# Design review: antibody Fv variants against a Bacillota zinc finger protein

The target was the acetyl-CoA carboxylase zinc finger domain-containing protein from Bacillota.

Target sequence: MKEKQLSLFKLLKFNKNPDKEIPENIHLEKNQLWCPYCSNIVVFVRDKRLGVKKCPICSITINDYWVKKVNHLV

Starting Fv, numbered sequentially along each chain: VH: QVQLVQSGAEVKKPGASVKVSCKASGYNFLDSYMEWVRQAPRQGLEWMGEIFPLYDIVRLNQKFKDRVTMTRDTSTSTVYMELSSLRSEDTAVYYCARDDGELGMGYWGQGTLVTVSS VL: DIVMTQTPLSLSVTPGQPASISCRSSQSLLNRNGYTTLYWYLHKPGQPPQLLIYEVSNRFSGVPDRFSGSGSGTDFTLKISRVEAEDVGVYYCMQARQIPDTFGGGTKVEIK

Here is the predicted structure of the unmutated complex.
């Protein structure tokens, strides 16, 4: 079940255009970001294999253009 | 202080399953990966997989994907690794380890011996 | 899978003498973000494994400075400048460049 669920998330990521903005009704807490590929609130966490923070669901990194743009990161 | 306490030793017959627990304390259980590594007698270390408890995300060594299930219970800060269809070559000490994503597996459980014999 | 090859398989060292352990990977461990994901672990008798070195050359907390790691690409070395009795055990390199994470075969260090 978990591997099937993860495969679905990966497929959706590869076939989905990223969100260009956070929906207006979304409230992010201090340690949360919007993942524009999962269209969900997530906590980006450091992955030892990448050496950078990523979405644990879809593996997009914090250095991604749309992750930075929608969350107003520099 | 980070502490990982594993369940006790198990003796199993071929074809059975075993479920090893790893109870975490002293850090934010949800925000760190929990890794599983095993060592068979007179063998090296073998990575089995990992779970990220906050989102229940599991990544497995494909060698075990059809036989290993990793789960967690957030209310008790406990991770479980279940290995099914046991064979004699699954006799090993099984370790859980906390990995914060930067430093690697810095904190390890005491190990759980699983013996598979007829 | 990335294969990690350690040499030698064992070392017998007089106390106070240096030791050197080689680890070679079947492909580069340098990732797209500039990190070389190579680790060293020590498995002492009767204890769980312990992290010594992360990302090639960084000592984990509490690890004495007589341990040093070096290397790049596919070739890595762990050095112990003066081996002590407490250093006895099996040393493993490990890569985290791609799943599955894989360990070297181990190098047993003994005091003679």

All structures and outcomes described here were computed, and none was measured.

## 1. Heavy-chain Y33G

When heavy-chain Y33G was introduced into the starting design, the first reference, predicted binding declined. The edit removed an aromatic side chain from CDR-H1, but neither design could be placed reliably on the target, so contacts could not explain the decline.

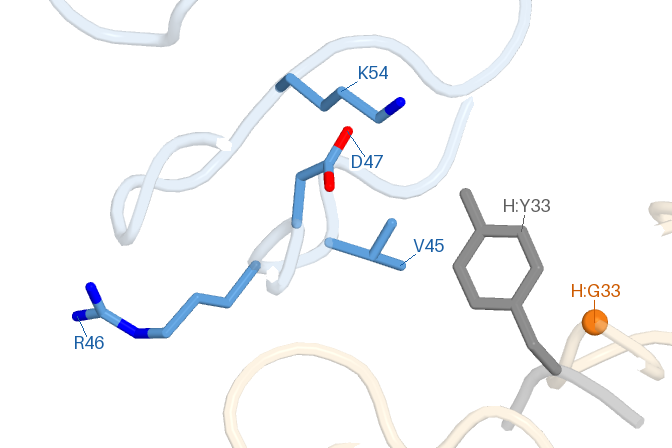
Heavy-chain Y33G near target V45, R46, D47 and K54, with the old side chain gray, the new one orange and target residues blue. Dashes in these pictures mark polar contacts in a single prediction; some don't hold up in repeat predictions, and the text doesn't count them.

## 2. Heavy-chain I57V

Heavy-chain I57V was worth a look, because it improved predicted binding. With this CDR-H2 side chain one carbon shorter, the Fv took up a well-defined pose, with the valine grazing target K10, P56 and I57. The smaller residue may have fitted more easily, though there was no dependable earlier pose for comparison. This variant became the reference.

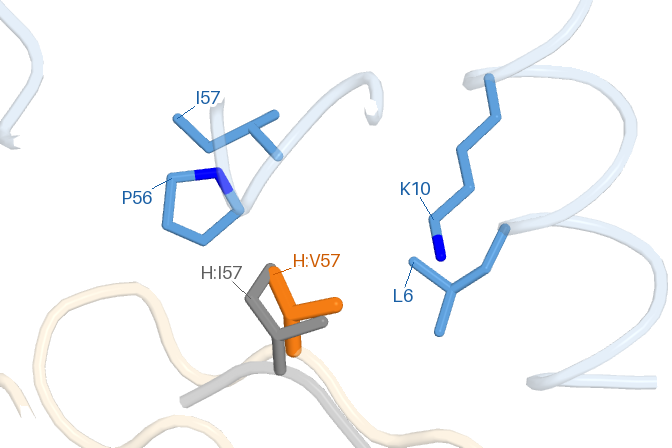
Heavy-chain I57V near target L6, K10, P56 and I57.

## 3. Heavy-chain R59Y

The thing to know about heavy-chain R59Y was that it greatly weakened the predicted interaction. The CDR-H2 arginine had formed a salt bridge with target D47, despite lying near the positive target residues R49 and K54. With neutral tyrosine the pose became uncertain, suggesting that the bridge had outweighed any repulsion. The arginine stayed.

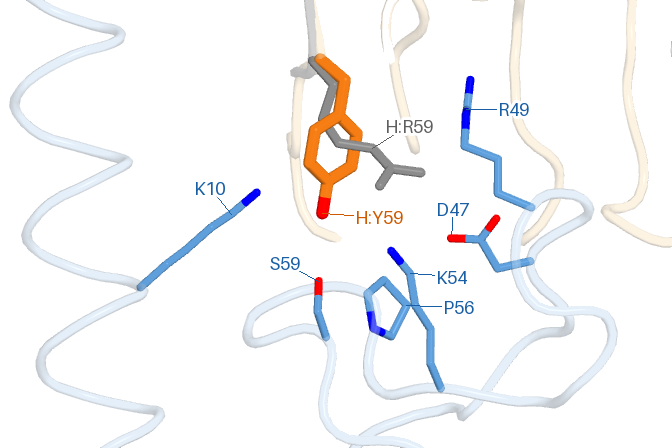
Heavy-chain R59Y, laid onto the reference pose, near target D47, R49 and K54.

## 4. Light-chain T37P

When light-chain T37P entered the reference, predicted binding improved. In CDR-L1, threonine had rested against target R49, whereas proline only brushed target K48 and R49. Nearby, light-chain Y35 gained packing against target L50 and lost a hydrogen bond to the target G51 backbone. Proline restricts backbone motion, so the benefit may have come through loop shape. The edit was carried forward.

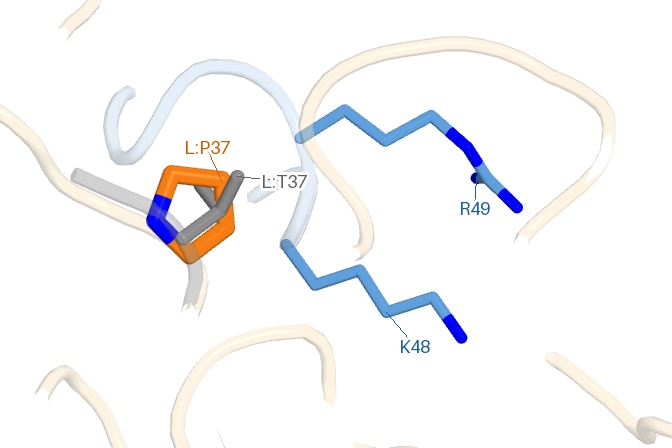
Light-chain T37P near target K48 and R49.

## 5. Light-chain N31F

Light-chain N31F deserved a look, because it severely impaired predicted binding. The CDR-L1 asparagine had hydrogen-bonded to the backbone of target R49 and L50, and with phenylalanine no reliable pose emerged. A bulky ring cannot reproduce an amide's hydrogen bonds, which probably contributed. The edit was dropped.

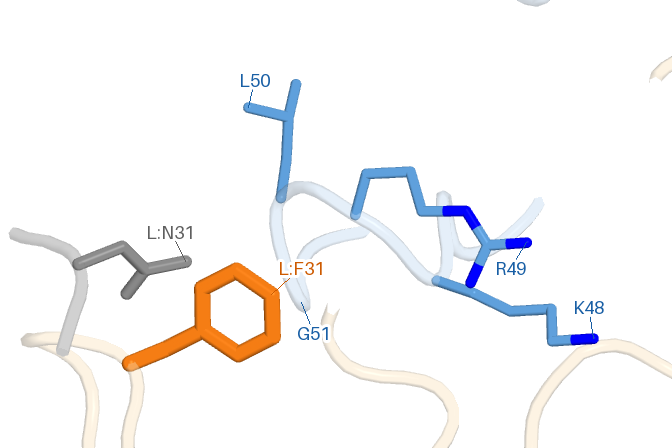
Light-chain N31F near target K48, R49, L50 and G51.

## 6. Light-chain A96V

The main point about light-chain A96V was that it sharply weakened the modelled interaction. The CDR-L3 alanine had sat against target K48, and valine reached target R49 as well. Heavy-chain E50 also gained a salt bridge with target K48, and light-chain Y35 gained packing against target R49. These additions did not explain the loss, though space here may have been tight. Alanine was retained.

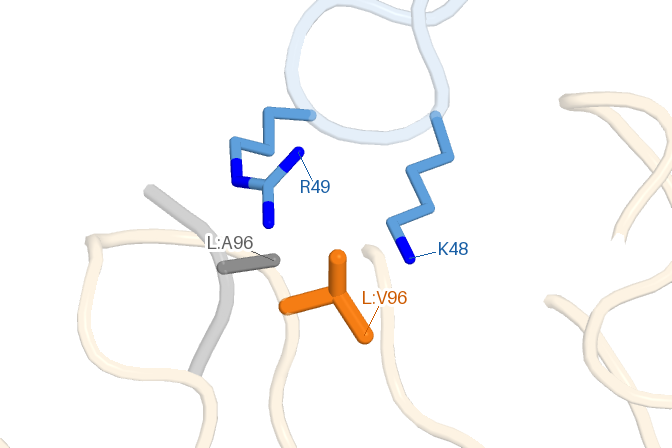
Light-chain A96V near target K48 and R49.

## 7. Light-chain Y35E

When light-chain Y35E was introduced, predicted binding fell steeply. The CDR-L1 tyrosine had lain against target L50 and G51, while the glutamate variant had no dependable placement. A charged carboxylate was probably a poor substitute for a broad ring over this uncharged patch. The reference stood.

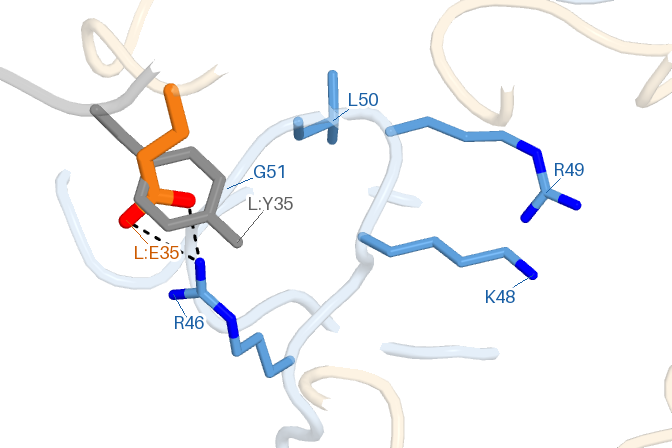
Light-chain Y35E near target R49, L50 and G51.

## 8. Heavy-chain G101A

Heavy-chain G101A merited attention, because it impaired predicted binding. The CDR-H3 glycine had made a backbone-to-backbone hydrogen bond with target K48, whereas alanine packed against target R46 instead. The added methyl may have prevented the close approach that the bond required. Glycine was kept.

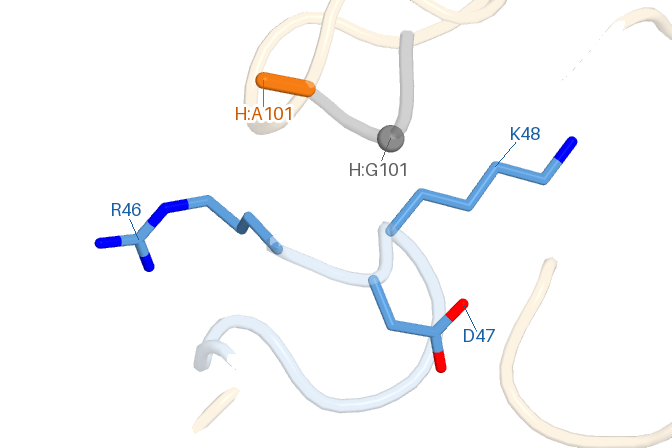
Heavy-chain G101A near target R46, D47 and K48.

## 9. Heavy-chain E35M

The thing to know about heavy-chain E35M was that it weakened the predicted interaction. In CDR-H1, a salt bridge with target K48 gave way to simple packing against that lysine, and heavy-chain R59 lost its bridge with target D47. Nonpolar contact apparently could not replace charge pairing. The edit was not retained.

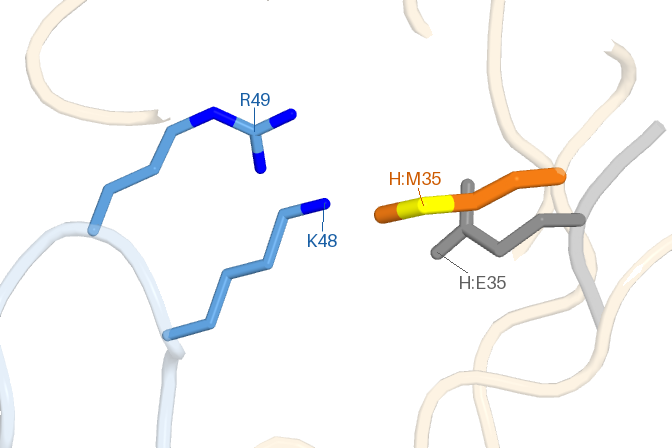
Heavy-chain E35M near target K48 and R49.

## 10. Heavy-chain Y55F

When heavy-chain Y55F was made in the reference, predicted binding declined sharply. Phenylalanine preserved this CDR-H2 residue's packing against target V42, P56 and I57, but lost the hydrogen bond to the target V43 backbone. Since the side chains differ only by a hydroxyl, that bond was probably important. Tyrosine stayed.

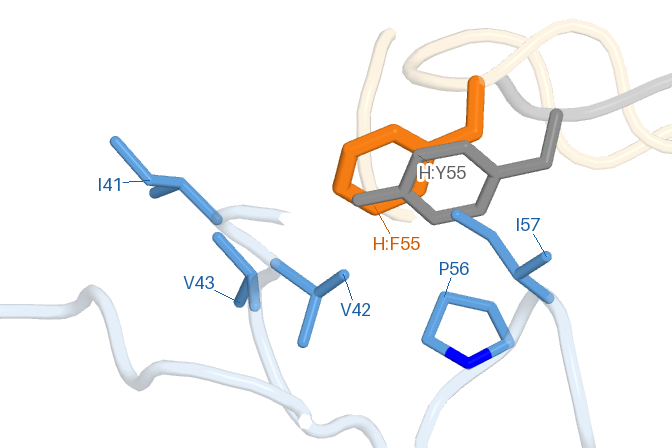
Heavy-chain Y55F near target V42, V43, P56 and I57.

## 11. Heavy-chain D31T

Heavy-chain D31T was worth noting, because it improved predicted binding. The CDR-H1 aspartate had only skimmed target V45, and threonine made similarly light contact with target V43 and V45. Heavy-chain E102 meanwhile lost its packing against target R46. An uncharged, methyl-bearing residue may have suited the valines better, although such faint contacts were thin evidence. This variant became the reference.

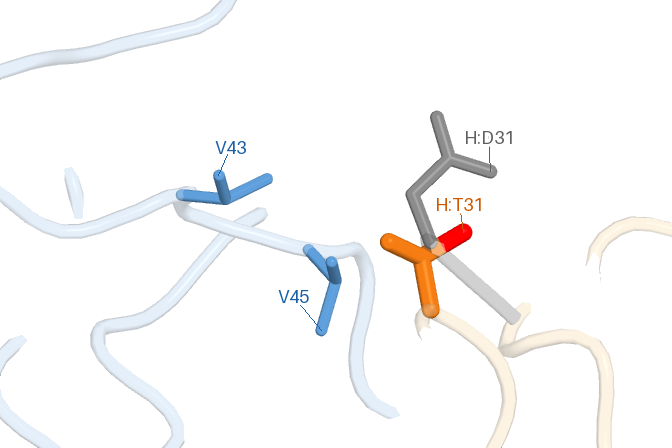
Heavy-chain D31T near target V43 and V45.

## 12. Light-chain P37W

The main point about light-chain P37W was that it greatly weakened the computed interaction. Proline had made only glancing contact with target K48 and R49, and tryptophan left the pose unresolved. Its large ring system probably did not fit a CDR-L1 site that had accommodated threonine and proline. Proline remained.

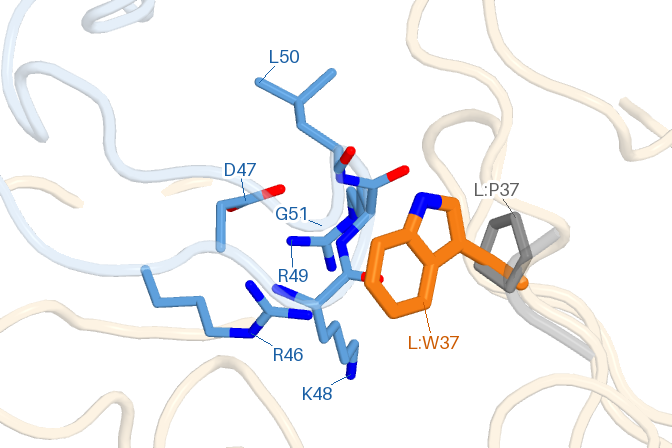
Light-chain P37W, laid onto the reference pose, near target K48, R49 and L50.

## 13. Light-chain A96D

When light-chain A96D was introduced, predicted binding dropped steeply. Alanine had packed against target K48, yet an acid here produced no trustworthy pose, despite its complementary charge. Together with the valine result, this suggested that the position had little room for anything larger than alanine. The edit was discarded.

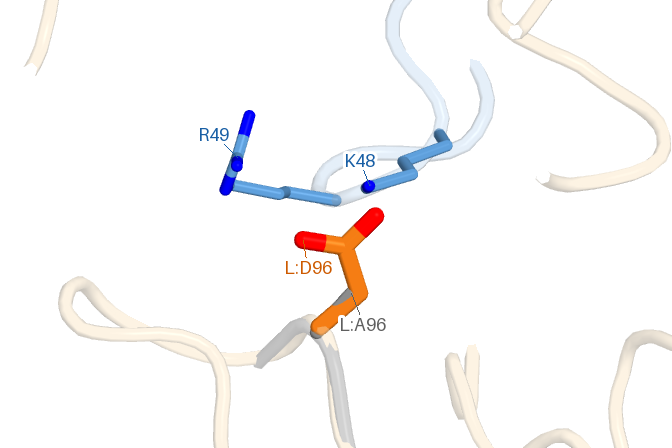
Light-chain A96D, laid onto the reference pose, near target K48 and R49.

## 14. Heavy-chain D56I

Heavy-chain D56I was worth a look, because it hardly moved predicted binding. Neither aspartate nor isoleucine at this CDR-H2 position touched the target consistently, which probably explained why exchanging a charge for a hydrophobic group mattered so little. The reference was unchanged.

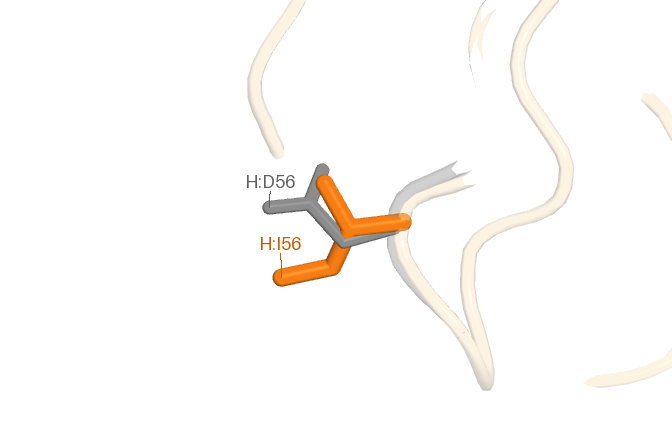
Heavy-chain D56I, with the reference laid onto the variant's pose and no target residue near enough to draw.

## 15. Heavy-chain D56Q

The thing to know about heavy-chain D56Q was that it left the predicted interaction about the same. Glutamine was longer than aspartate and uncharged, but likewise found no lasting partner on the target. The edit was not carried forward.

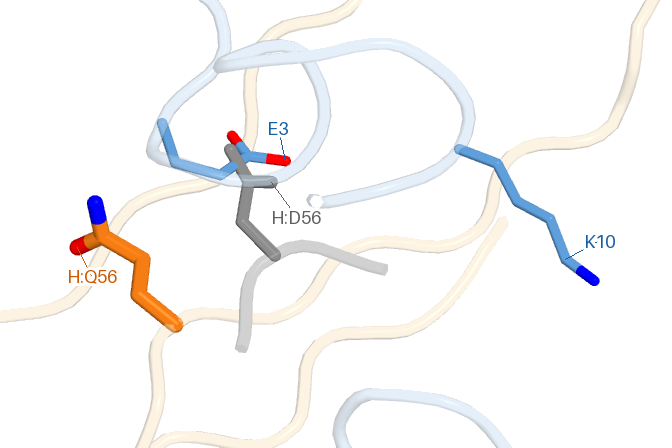
Heavy-chain D56Q with target E3 and K10.

## 16. Light-chain D101E

When light-chain D101E was placed in the reference, predicted binding declined greatly. Like the CDR-L3 aspartate, glutamate formed salt bridges with target K48 and R49. It also packed against target R49, and heavy-chain E102 regained packing against target R46. The contacts did not account for the loss, though the longer side chain may have strained the charge pairing. Aspartate stayed.

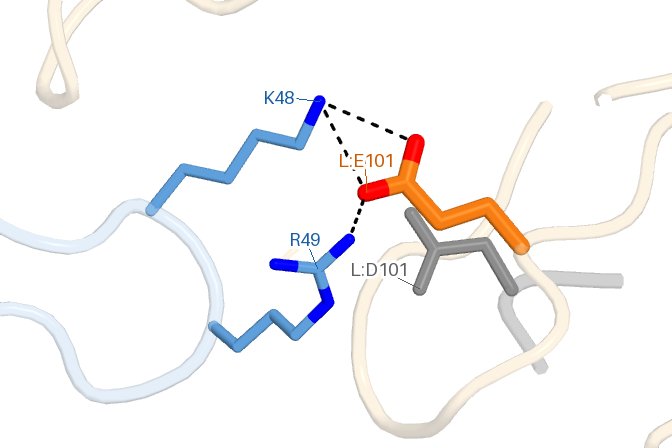
Light-chain D101E near target K48 and R49.

## 17. Heavy-chain F52M

Heavy-chain F52M deserved attention, because it impaired predicted binding. Both side chains at this CDR-H2 position lay against target V45 and P56, so no lost partner explained the result. A flat, rigid ring may have covered that surface better than flexible methionine. Phenylalanine was retained.

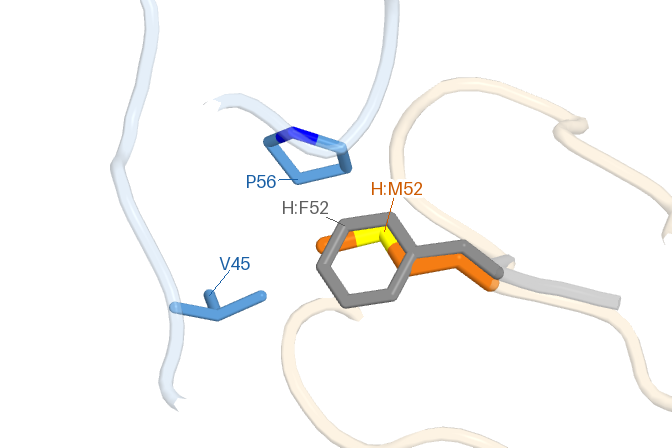
Heavy-chain F52M near target V45 and P56.

## 18. Heavy-chain D56G

The main point about heavy-chain D56G was that it left the modelled interaction essentially alone. Neither aspartate nor glycine held a persistent target contact. Heavy-chain R59 lost its salt bridge with target D47 at no evident cost, suggesting that this bridge alone did not explain the heavy-chain R59Y result. The reference stood.

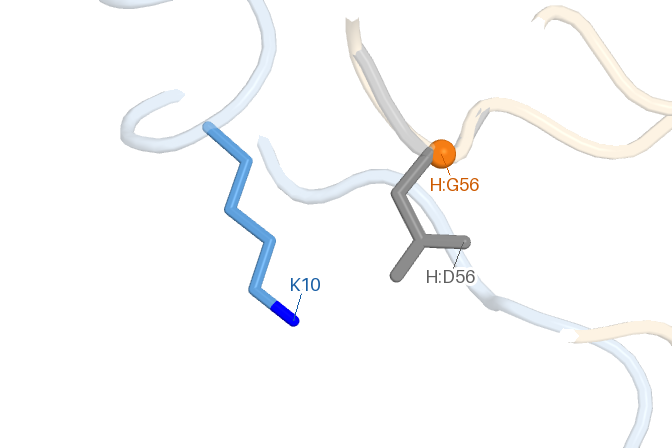
Heavy-chain D56G with target K10.

## The best design and what the target wants

The best design carried heavy-chain I57V, light-chain T37P and heavy-chain D31T. Its predicted binding was far better than that of the start, and its interface was modelled with confidence.

Final Fv: VH: QVQLVQSGAEVKKPGASVKVSCKASGYNFLTSYMEWVRQAPRQGLEWMGEIFPLYDVVRLNQKFKDRVTMTRDTSTSTVYMELSSLRSEDTAVYYCARDDGELGMGYWGQGTLVTVSS VL: DIVMTQTPLSLSVTPGQPASISCRSSQSLLNRNGYTPLYWYLHKPGQPPQLLIYEVSNRFSGVPDRFSGSGSGTDFTLKISRVEAEDVGVYYCMQARQIPDTFGGGTKVEIK

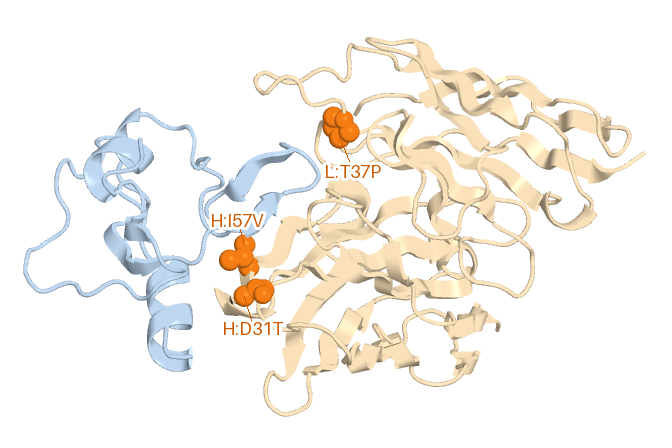
The whole final complex, with the target pale blue, the binder pale orange and side chains that differ from the start as orange spheres.

The predictions favored acidic residues around the target's K48 and R49 loop. Heavy-chain E35 and D99 paired with target K48, heavy-chain E50 with target R49, and light-chain D101 with both. At that last position aspartate was strongly preferred to glutamate. The loop's backbone was held by a glycine, heavy-chain G101, and by the amides of light-chain N31 and N33, while the ring of light-chain Y35 covered target R49 to G51.

On the target's hydrophobic patch of V42, V43, V45, P56 and I57, the predictions favored an aromatic ring at heavy-chain 52, tyrosine with its hydroxyl at heavy-chain 55, valine at heavy-chain 57 and threonine at heavy-chain 31. Arginine was preferred to tyrosine at heavy-chain 59, beside target D47, while heavy-chain 56 tolerated every replacement tried.

The predictions argued against enlarging light-chain A96, putting a bulky ring in place of light-chain P37, neutralizing heavy-chain E35, or giving up the backbone hydrogen bonds made by heavy-chain Y55, heavy-chain G101 and light-chain N31. Added contacts alone were no sign of better predicted binding.